Sequence variants of a 63-residue minibinder against Nudix hydrolase 22

The target is Nudix hydrolase 22, chloroplastic.

Target sequence: MLPPGPVPAAVLVPVFLKEGDFHLLFTKRSEHLNHHAGEISFPGGVCNPEEHPRDAALRETWEEIGIEPAQVDILGPLDDVYSIHHYNVTPFIGFISDKFQLKLNSSEIDKIIDVPIKHLLNPFFFRIEEWGWQGRNYPVYFYSYNGDDIWGMTAEIVMNFLDVAFERGPQNSQCQ

Starting binder sequence: VRRGQILTDEDYEELARNSEQFEFVRIPGSMSREARAEVRRQFVERLARADAEAAARLMGLRR

Predicted complex (target, then binder):
């Protein structure tokens, strides 16, 4: 007997212009939550029944931070990510128009974190830690910003975004 | 999660129960090579429409 199939979920990878530089927008979960407290992630969540992941990414962004779907130009998807919790997460790159107003769902979201894309491209702020779980070792990627860590699944999505958007290899320090 | 923190088995079990970030697999081939190229094209065009000079500066970092 096989386990139930994956639960579809989606996130938005929001790109916007701020003070002459392009940024990604992240959310930081409220420290009050029983689960996911203080974690940094992209806006998003579980798809409703028969809801397309693109629509779920837009709806969840609106619900969590108040950016309306009409303000978002979806530019395309990234690779799916399958989590230990059996979610199949589809990320979408979206450009948010210059003039947007945030309305945070303060019961779930403590704040937004806007990170310059050029910061994420700088290898100084990137690191790999080796974690062991259930007799296995695997790499965990981290992007540091202002004392916070973007890590795990969210960092993998950031890495995929950078690979697709900039056609980058593993690091810019590799010559051949 | 704090940088450089040494985790115990109990820490990992709590992460497995409570964290979105812990343990995942990217699914290769969910995006075709042609779809990747189209996404990149759309990304570059959209940034240039918003600010051509900022887009050129950013894209110049990719090498």
């Amino acid at each position: 007997m096989l386990p139930p199939g994956p639960v579809p979920a989606a996130v938005l990878v929001p790109v916007f212009l701020k003070e002459g530089d392009f940024h990604l927008l992240f959310t930081k979960r409220s420290e009050h939550l029983n689960h996911h407290a203080g974690e940094i992630s992209f806006p998003g969540g579980v798809c409703n029944p028969e809801e397309h992941p693109r629509d779920a990414a837009l709806r969840e962004t609106w619900e969590e931070i108040g950016i309306e779907p009409a303000q978002v130009d979806i530019l395309g998807p990234l690779d799916d990510v399958y989590s230990i919790h059996h979610y199949n997460v589809t990320p979408f790159i979206g450009f948010i128009s210059d003039k947007f107003q945030l309305k945070l769902n303060s019961s779930e979201i403590d704040k937004i974190i806007d990170v310059p894309i050029k910061h994420l491209l700088n290898p100084f702020f990137f690191r790999i830690e080796e974690w062991g779980w259930q007799g296995r070792n695997y790499p965990v990627y981290f992007y540091s910003y202002n004392g916070d860590d973007i890590w795990g699944m969210t960092a993998e999505i950031v890495m995929n975004f950078l690979d697709v958007a900039f056609e980058r290899g593993p690091q810019n320090s590799q010559c051949q | 999660v704090r940088r450089g923190q040494i985790l115990t088995d109990e820490d990992y079990e709590e992460l497995a129960r409570n964290s979105e970030q812990f343990e995942f697999v990217r699914i290769p081939g969910s995006m075709s090579r042609e779809a990747r190229a189209e996404v990149r094209r759309q990304f570059v065009e959209r940034l240039a429409r918003a600010d051509a000079e900022a887009a050129a500066r950013l894209m110049g970092l990719r090498r």

Every structure and every effect on binding reported here is a reasonable estimate from computer prediction; nothing has been measured.

The first variant carries three mutations in the binder's long loop: Q to N at position 21, E to N at position 23 and S to N at position 30. In the starting sequence, Q21 lies against E39 and W151 of the target and hydrogen-bonds to T154, E23 touches I84 and W133, and S30 bonds to the backbone of D80. Once the three asparagines are introduced, the interaction between this binder and the target is predicted to strengthen. N21 keeps W151 and T154 and adds hydrogen bonds to E39 and to the backbone of I40. N23 reaches the backbone of Y82 and I84, and N30 bonds to both the backbone and the side chain of D80. A short amide probably suits this polar stretch, although the three contributions cannot be separated. This variant becomes the parent sequence.

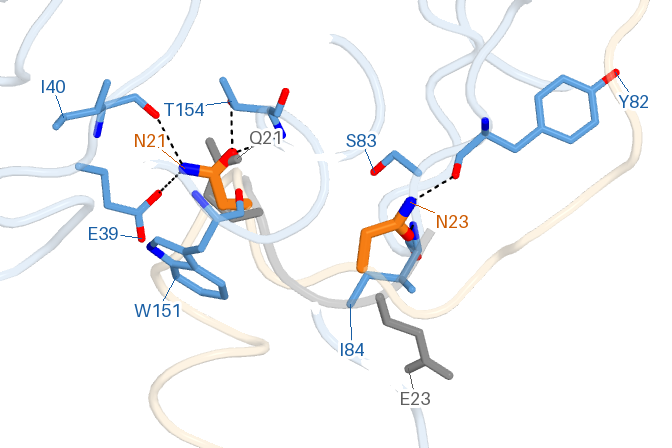
Close-up of Q to N at position 21 and E to N at position 23, with the old side chains in gray, the new ones in orange and target residues E39, I40, Y82, S83, I84, W151 and T154 in blue. Each close-up shows one of several predicted models, with close polar atoms joined by dashes; the discussion ignores those that don't recur across predictions.

The next variant combines G to Q at position 4, F to M at position 43 and A to R at position 54. G4 has no steady contact with the target. F43, on the second helix, packs against V15, L75, F161, A165 and F166 of the target, and A54, on the third helix, rests on the target's F22. Predicted binding strength for this variant is far lower than for the parent sequence, which is retained. M43 keeps V15 and F166 and gains the target's F22, but loses L75, F161 and A165; Q4 and R54 find no steady partner, and the whole pose shifts. Losing the aromatic ring at position 43 may contribute, as may a bulky charge at position 54, but the mutations were not tested apart.

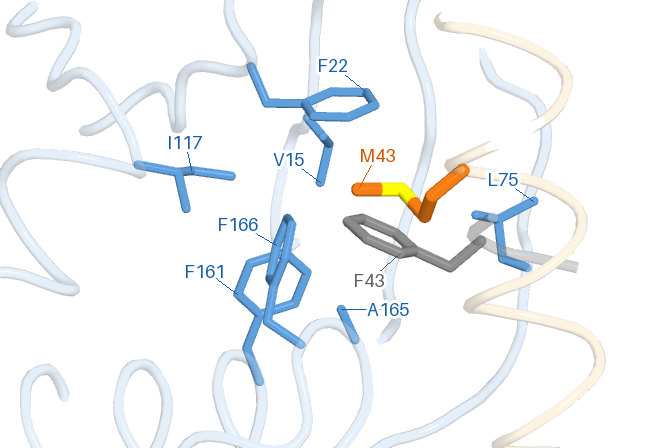
Close-up of F to M at position 43, with target residues V15, F22, L75, I117, F161, A165 and F166.

F to W at position 22 alters the loop residue that sits on I84, W131 and W133 of the target. Applied to this binder, the mutation is predicted to be detrimental to binding the target, and the parent sequence stands. W22 still meets W131 and W133 and adds Y138 and W151, but leaves I84. Nearby, the binder's E20 loses its salt bridge with the target's R29. The larger side chain may fit less well here, even though it touches more aromatic residues.

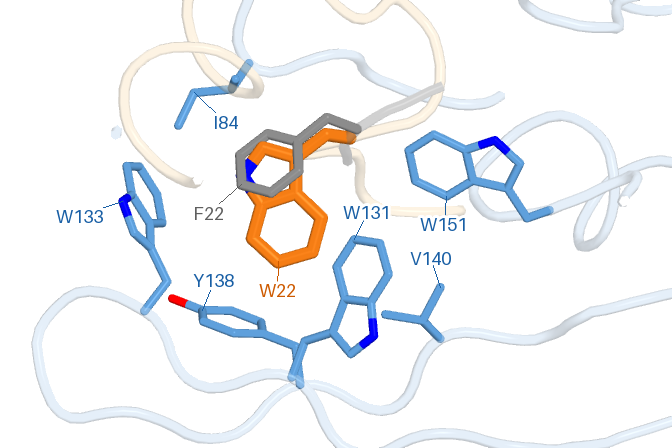
Close-up of F to W at position 22, with target residues I84, W131, W133, Y138, V140 and W151.

V to K at position 39 falls on the second helix, where V39 packs against G76 and V164 of the target. In the computed assessment, the binder underperforms the parent sequence, which is kept. K39 still touches V164, moves onto L75 and hydrogen-bonds to the backbone of P77. That new bond apparently does not repay the cost of placing a charged side chain on a largely nonpolar patch.

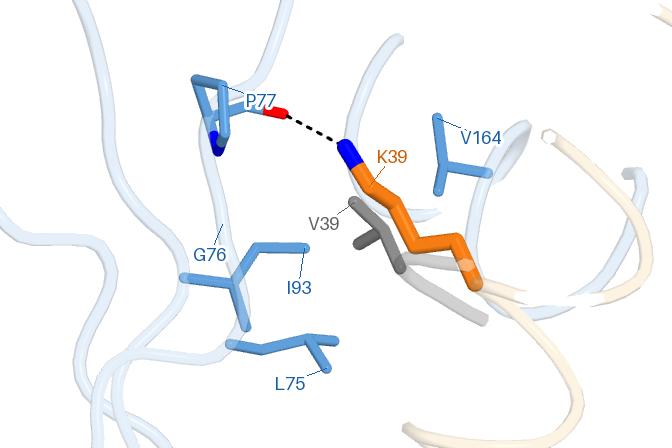
Close-up of V to K at position 39, with target residues L75, G76, P77, I93 and V164.

Three helix mutations come together next: R to Y at position 49, A to W at position 50 and L to E at position 58. R49 forms a salt bridge with the target's D73, A50 packs on F22 and F95 of the target, and L58 covers F22, I117, K118 and F166. Once these mutations are introduced, the interaction is predicted to weaken severely, so the parent sequence is unchanged. Y49 and E58 have no steady contact, W50 shifts to L17, G20 and F22 of the target, and the binder settles in a different pose. A lost charge pair, a bulky tryptophan and an acid in place of a greasy leucine are all plausible causes; the data do not rank them.

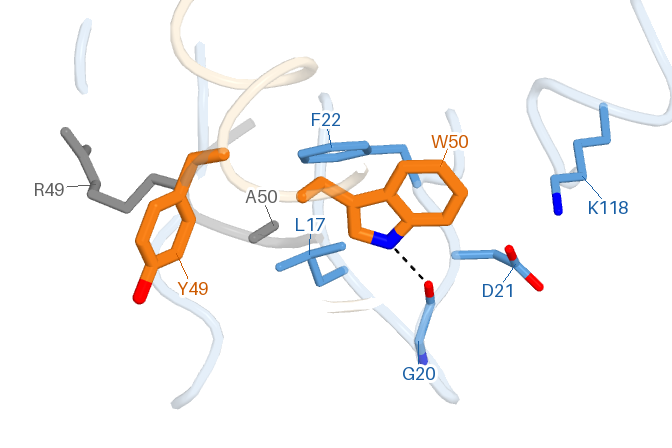
Close-up of A to W at position 50 and R to Y at position 49, the old binder laid onto the new pose, with target residues L17, G20, D21, F22 and K118.

Another triple variant has R to E at position 36, F to L at position 43 and R to S at position 63. In the parent sequence, R36 pairs with D163 and packs on V164 of the target, F43 fills the site lined by V15, L75, F161, A165 and F166, and R63 lies against R168. Binding strength for this variant is predicted to be lower than for the parent sequence, which is retained. E36 keeps only V164, L43 loses V15, F161 and F166 while gaining the target's F22, and S63 touches nothing steadily. The pose also shifts. Reversing the charge at position 36 and removing the ring at position 43 are both reasonable suspects, with neither isolated.

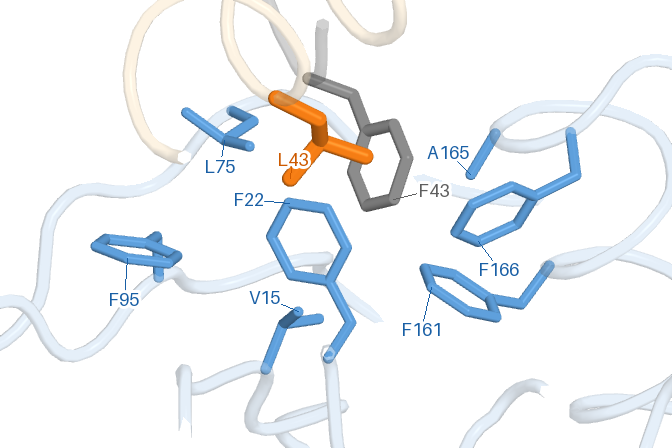
Close-up of F to L at position 43, with target residues V15, F22, L75, F95, F161, A165 and F166.

F to Y at position 22 returns to the loop residue held by I84, W131 and W133 of the target. Applied to this binder, it is predicted to be detrimental to binding the target, and the parent sequence remains. Y22 leaves all three residues and makes only slight contact with W151, while the neighboring F24 loses W133 and V140. The added polar hydroxyl is probably unwelcome in this hydrophobic setting.

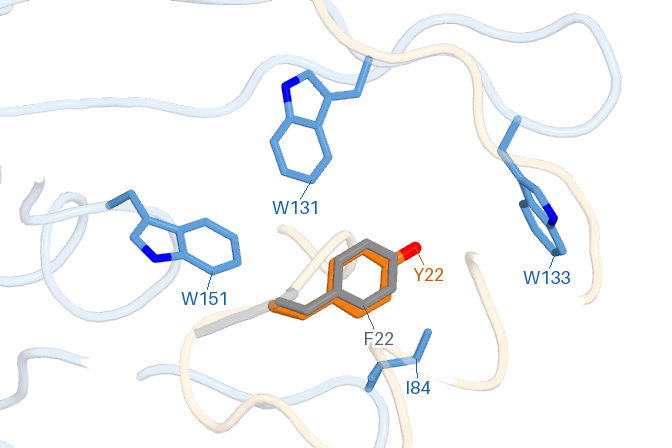
Close-up of F to Y at position 22, with target residues I84, W131, W133 and W151.

Q to R at position 42 changes a second-helix residue that packs on the target's L75. By prediction, the binder performs like the parent sequence, which is not replaced. R42 rests on L75 just as Q42 did. The unchanged contact is consistent with a position that tolerates either polar side chain.

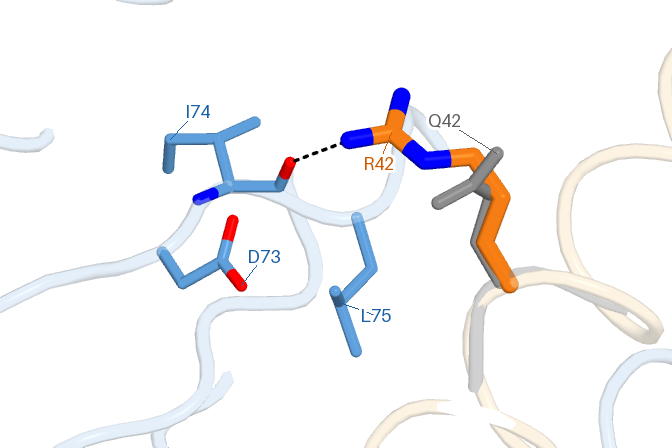
Close-up of Q to R at position 42, with target residues D73, I74 and L75.

R to A at position 46 removes a long side chain that forms a salt bridge with D73 and packs on L75 and F95 of the target. Once the alanine is introduced, the predicted interaction persists essentially unaltered, and the parent sequence is kept. A46 still touches L75 and F95 but no longer pairs with D73. The binder's R49 also pairs with D73 in the starting design, which may explain why the loss is tolerated.

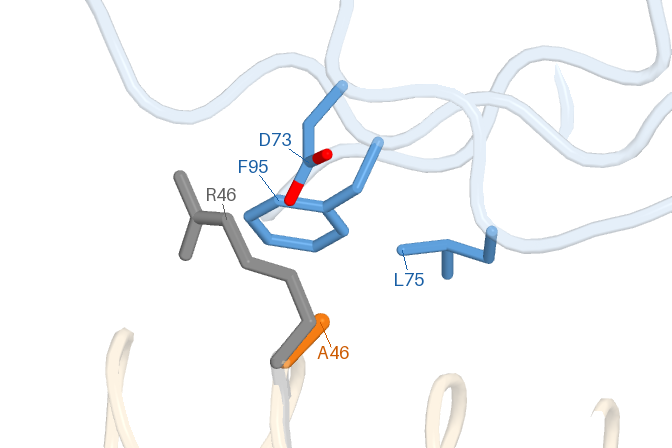
Close-up of R to A at position 46, with target residues D73, L75 and F95.

L to F at position 7 affects a loop residue near the binder's start that packs on the target's W131. Predicted binding strength is level with that of the parent sequence, which stays in place. F7 packs on the same tryptophan, so either hydrophobic side chain seems to serve.

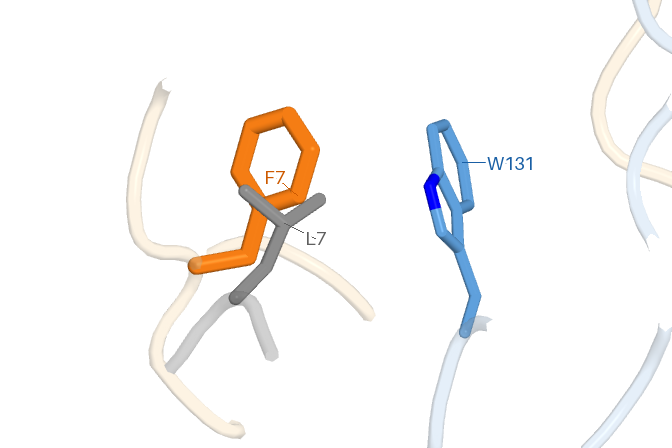
Close-up of L to F at position 7, with target residue W131.

E to K at position 20 reverses a charge in the long loop. E20 forms a salt bridge with the target's R29, packs on H36 and hydrogen-bonds to S41, but also lies close to the like-charged E39. Applied to this binder, the mutation is predicted to be beneficial for binding the target, and the variant becomes the new parent sequence. K20 still packs on H36, and its backbone bonds to H36 and E39, but it now sits near the like-charged R29. Elsewhere, the binder's V1 reaches I128 and R2 pairs with it through the backbone, while Y12 loses W131 and G132. Relief of the repulsion from E39 may help, but the lost salt bridge means the contacts do not fully explain the gain.

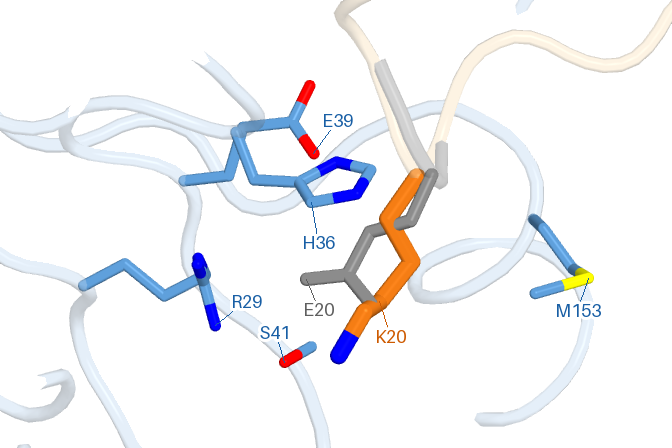
Close-up of E to K at position 20, with target residues R29, H36, E39, S41 and M153.

D to Q at position 9, M to S at position 31 and V to L at position 39 are then combined. D9 hydrogen-bonds to W133 and Q134 of the target, M31 packs on P77, L78 and D79, and V39 covers G76 and V164. As computed, the binder falls far short of the parent sequence, which is retained. Q9 and S31 make only loose contact, whereas L39 adds L75 and I93 to its old partners. The contacts of V1 and R2 with I128 also disappear. Serine is probably too small and polar to replace methionine, but no single mutation can be held responsible.

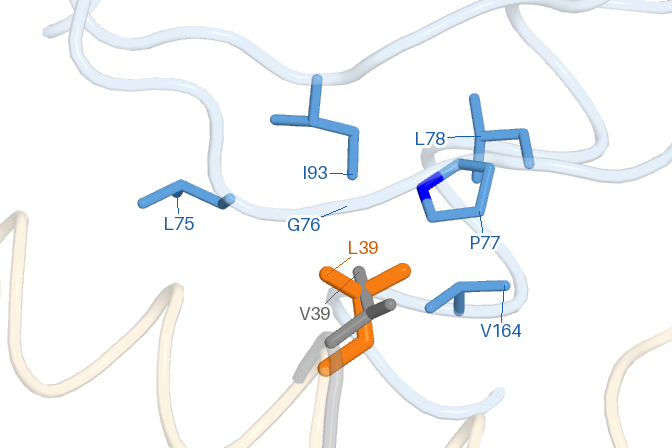
Close-up of V to L at position 39, with target residues L75, G76, P77, L78, I93 and V164.

The following variant joins V to T at position 1, G to N at position 29 and R to M at position 46. V1 packs on the target's I128, G29 grazes D79, and R46 pairs with D73 while resting on L75 and F95. Once all three are introduced, the interaction is predicted to weaken, and the parent sequence is unchanged. T1 moves to E130, N29 packs on D79, and M46 keeps touching D73, L75 and F95 without the salt bridge. The contacts give no clear reason for the decline.

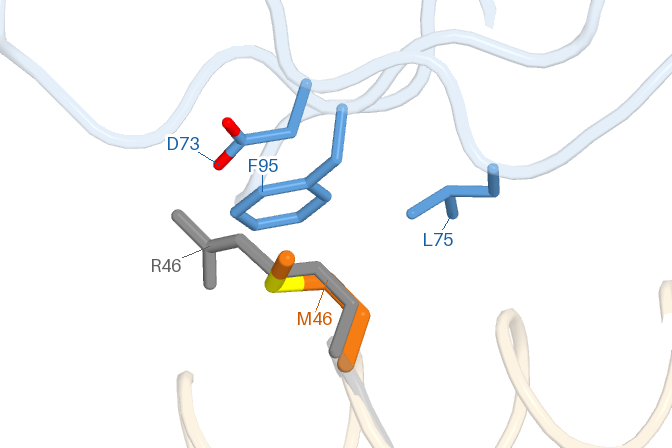
Close-up of R to M at position 46, with target residues D73, L75 and F95.

F to Q at position 22 replaces the aromatic ring that now packs on I84, W131 and W151 of the target. Binding strength for this variant is predicted to be far lower than for the parent sequence, which is kept. Q22 only grazes G152 and M153, the pose shifts, and V1 and R2 lose their contacts with I128. A polar, non-aromatic side chain is likely a poor substitute in this hydrophobic site.

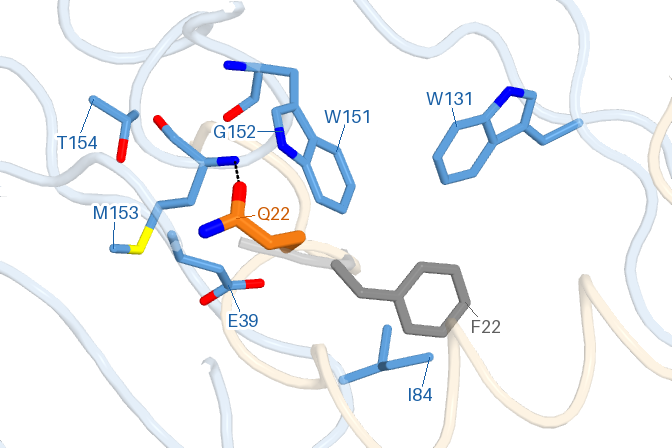
Close-up of F to Q at position 22, with target residues E39, I84, W131, W151, G152, M153 and T154.

N to E at position 30 introduces an acid where N30 hydrogen-bonds to the side chain and backbone of the target's D80, and its own backbone bonds to D79. Applied to this binder, the mutation is predicted to be detrimental to binding the target, and the parent sequence stands. E30 keeps only a faint contact with D79, although the binder's R36 gains a salt bridge to that residue. Repulsion between the new negative charge and the two aspartates is the likely reason.

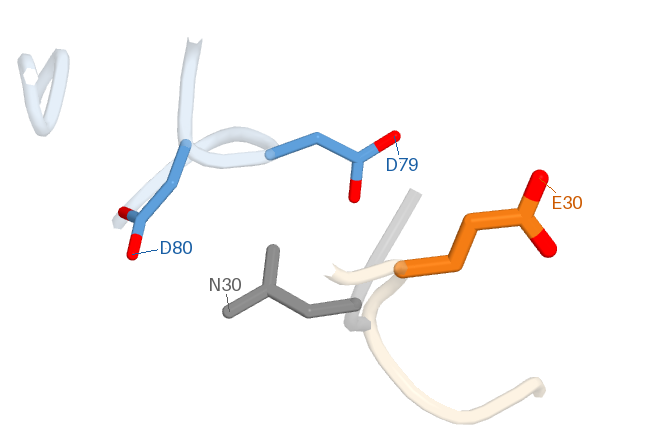
Close-up of N to E at position 30, with target residues D79 and D80.

R to K at position 36 exchanges one positive side chain for another on the second helix, where R36 packs on the target's V164. By prediction, the binder performs like the parent sequence, which is therefore retained. K36 keeps V164 and forms a salt bridge with D79, yet this extra pairing brings no visible advantage; an exposed charge pair may add little overall.

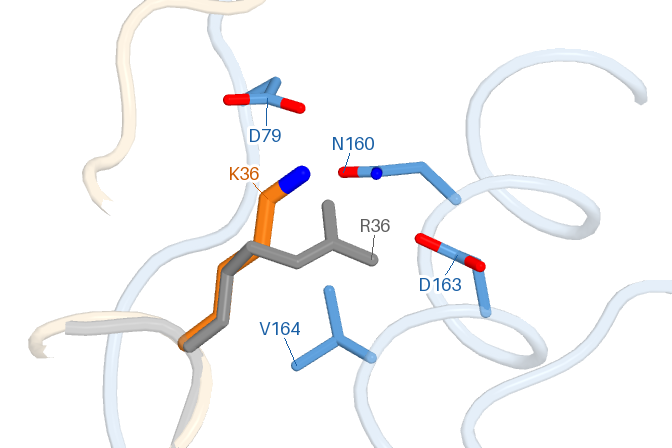
Close-up of R to K at position 36, with target residues D79, N160, D163 and V164.

The best design overall is thus the starting binder with E to K at position 20, Q to N at position 21, E to N at position 23 and S to N at position 30. It is predicted to bind far better than the starting design.

Final binder sequence: VRRGQILTDEDYEELARNSKNFNFVRIPGNMSREARAEVRRQFVERLARADAEAAARLMGLRR

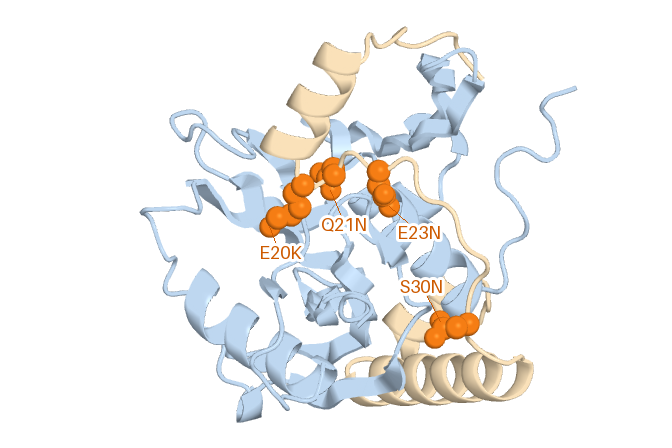
The whole final complex, with the target in pale blue, the binder in pale orange and the side chains that differ from the start shown as orange spheres.

Taken together, the predictions favor a binder that meets this target with a hydrophobic loop anchor, a polar loop around it and a greasy helical face. Position 22 is the clearest case: phenylalanine is preferred near I84 and the target's tryptophans, tryptophan and tyrosine are worse, and glutamine is far worse. Around it, the predictions favor lysine at position 20 and the asparagines at positions 21, 23 and 30, though the asparagines were gained as a set. An acid at position 30, facing D79 and D80, is best avoided.

On the helices, position 39 favors valine over lysine; leucine there appeared only in a losing combination. Phenylalanine at position 43 fills a nonpolar site, and both methionine and leucine coincided with losses, again alongside other mutations. The same caution applies to keeping arginine at position 49, small alanine at positions 50 and 54, and leucine at position 58. Positions 7, 36, 42 and 46 look more permissive: phenylalanine, lysine, arginine and alanine, respectively, are predicted to be neutral there. An added contact or salt bridge is therefore not a sufficient goal; the side chain's size, polarity and charge must also suit its surroundings.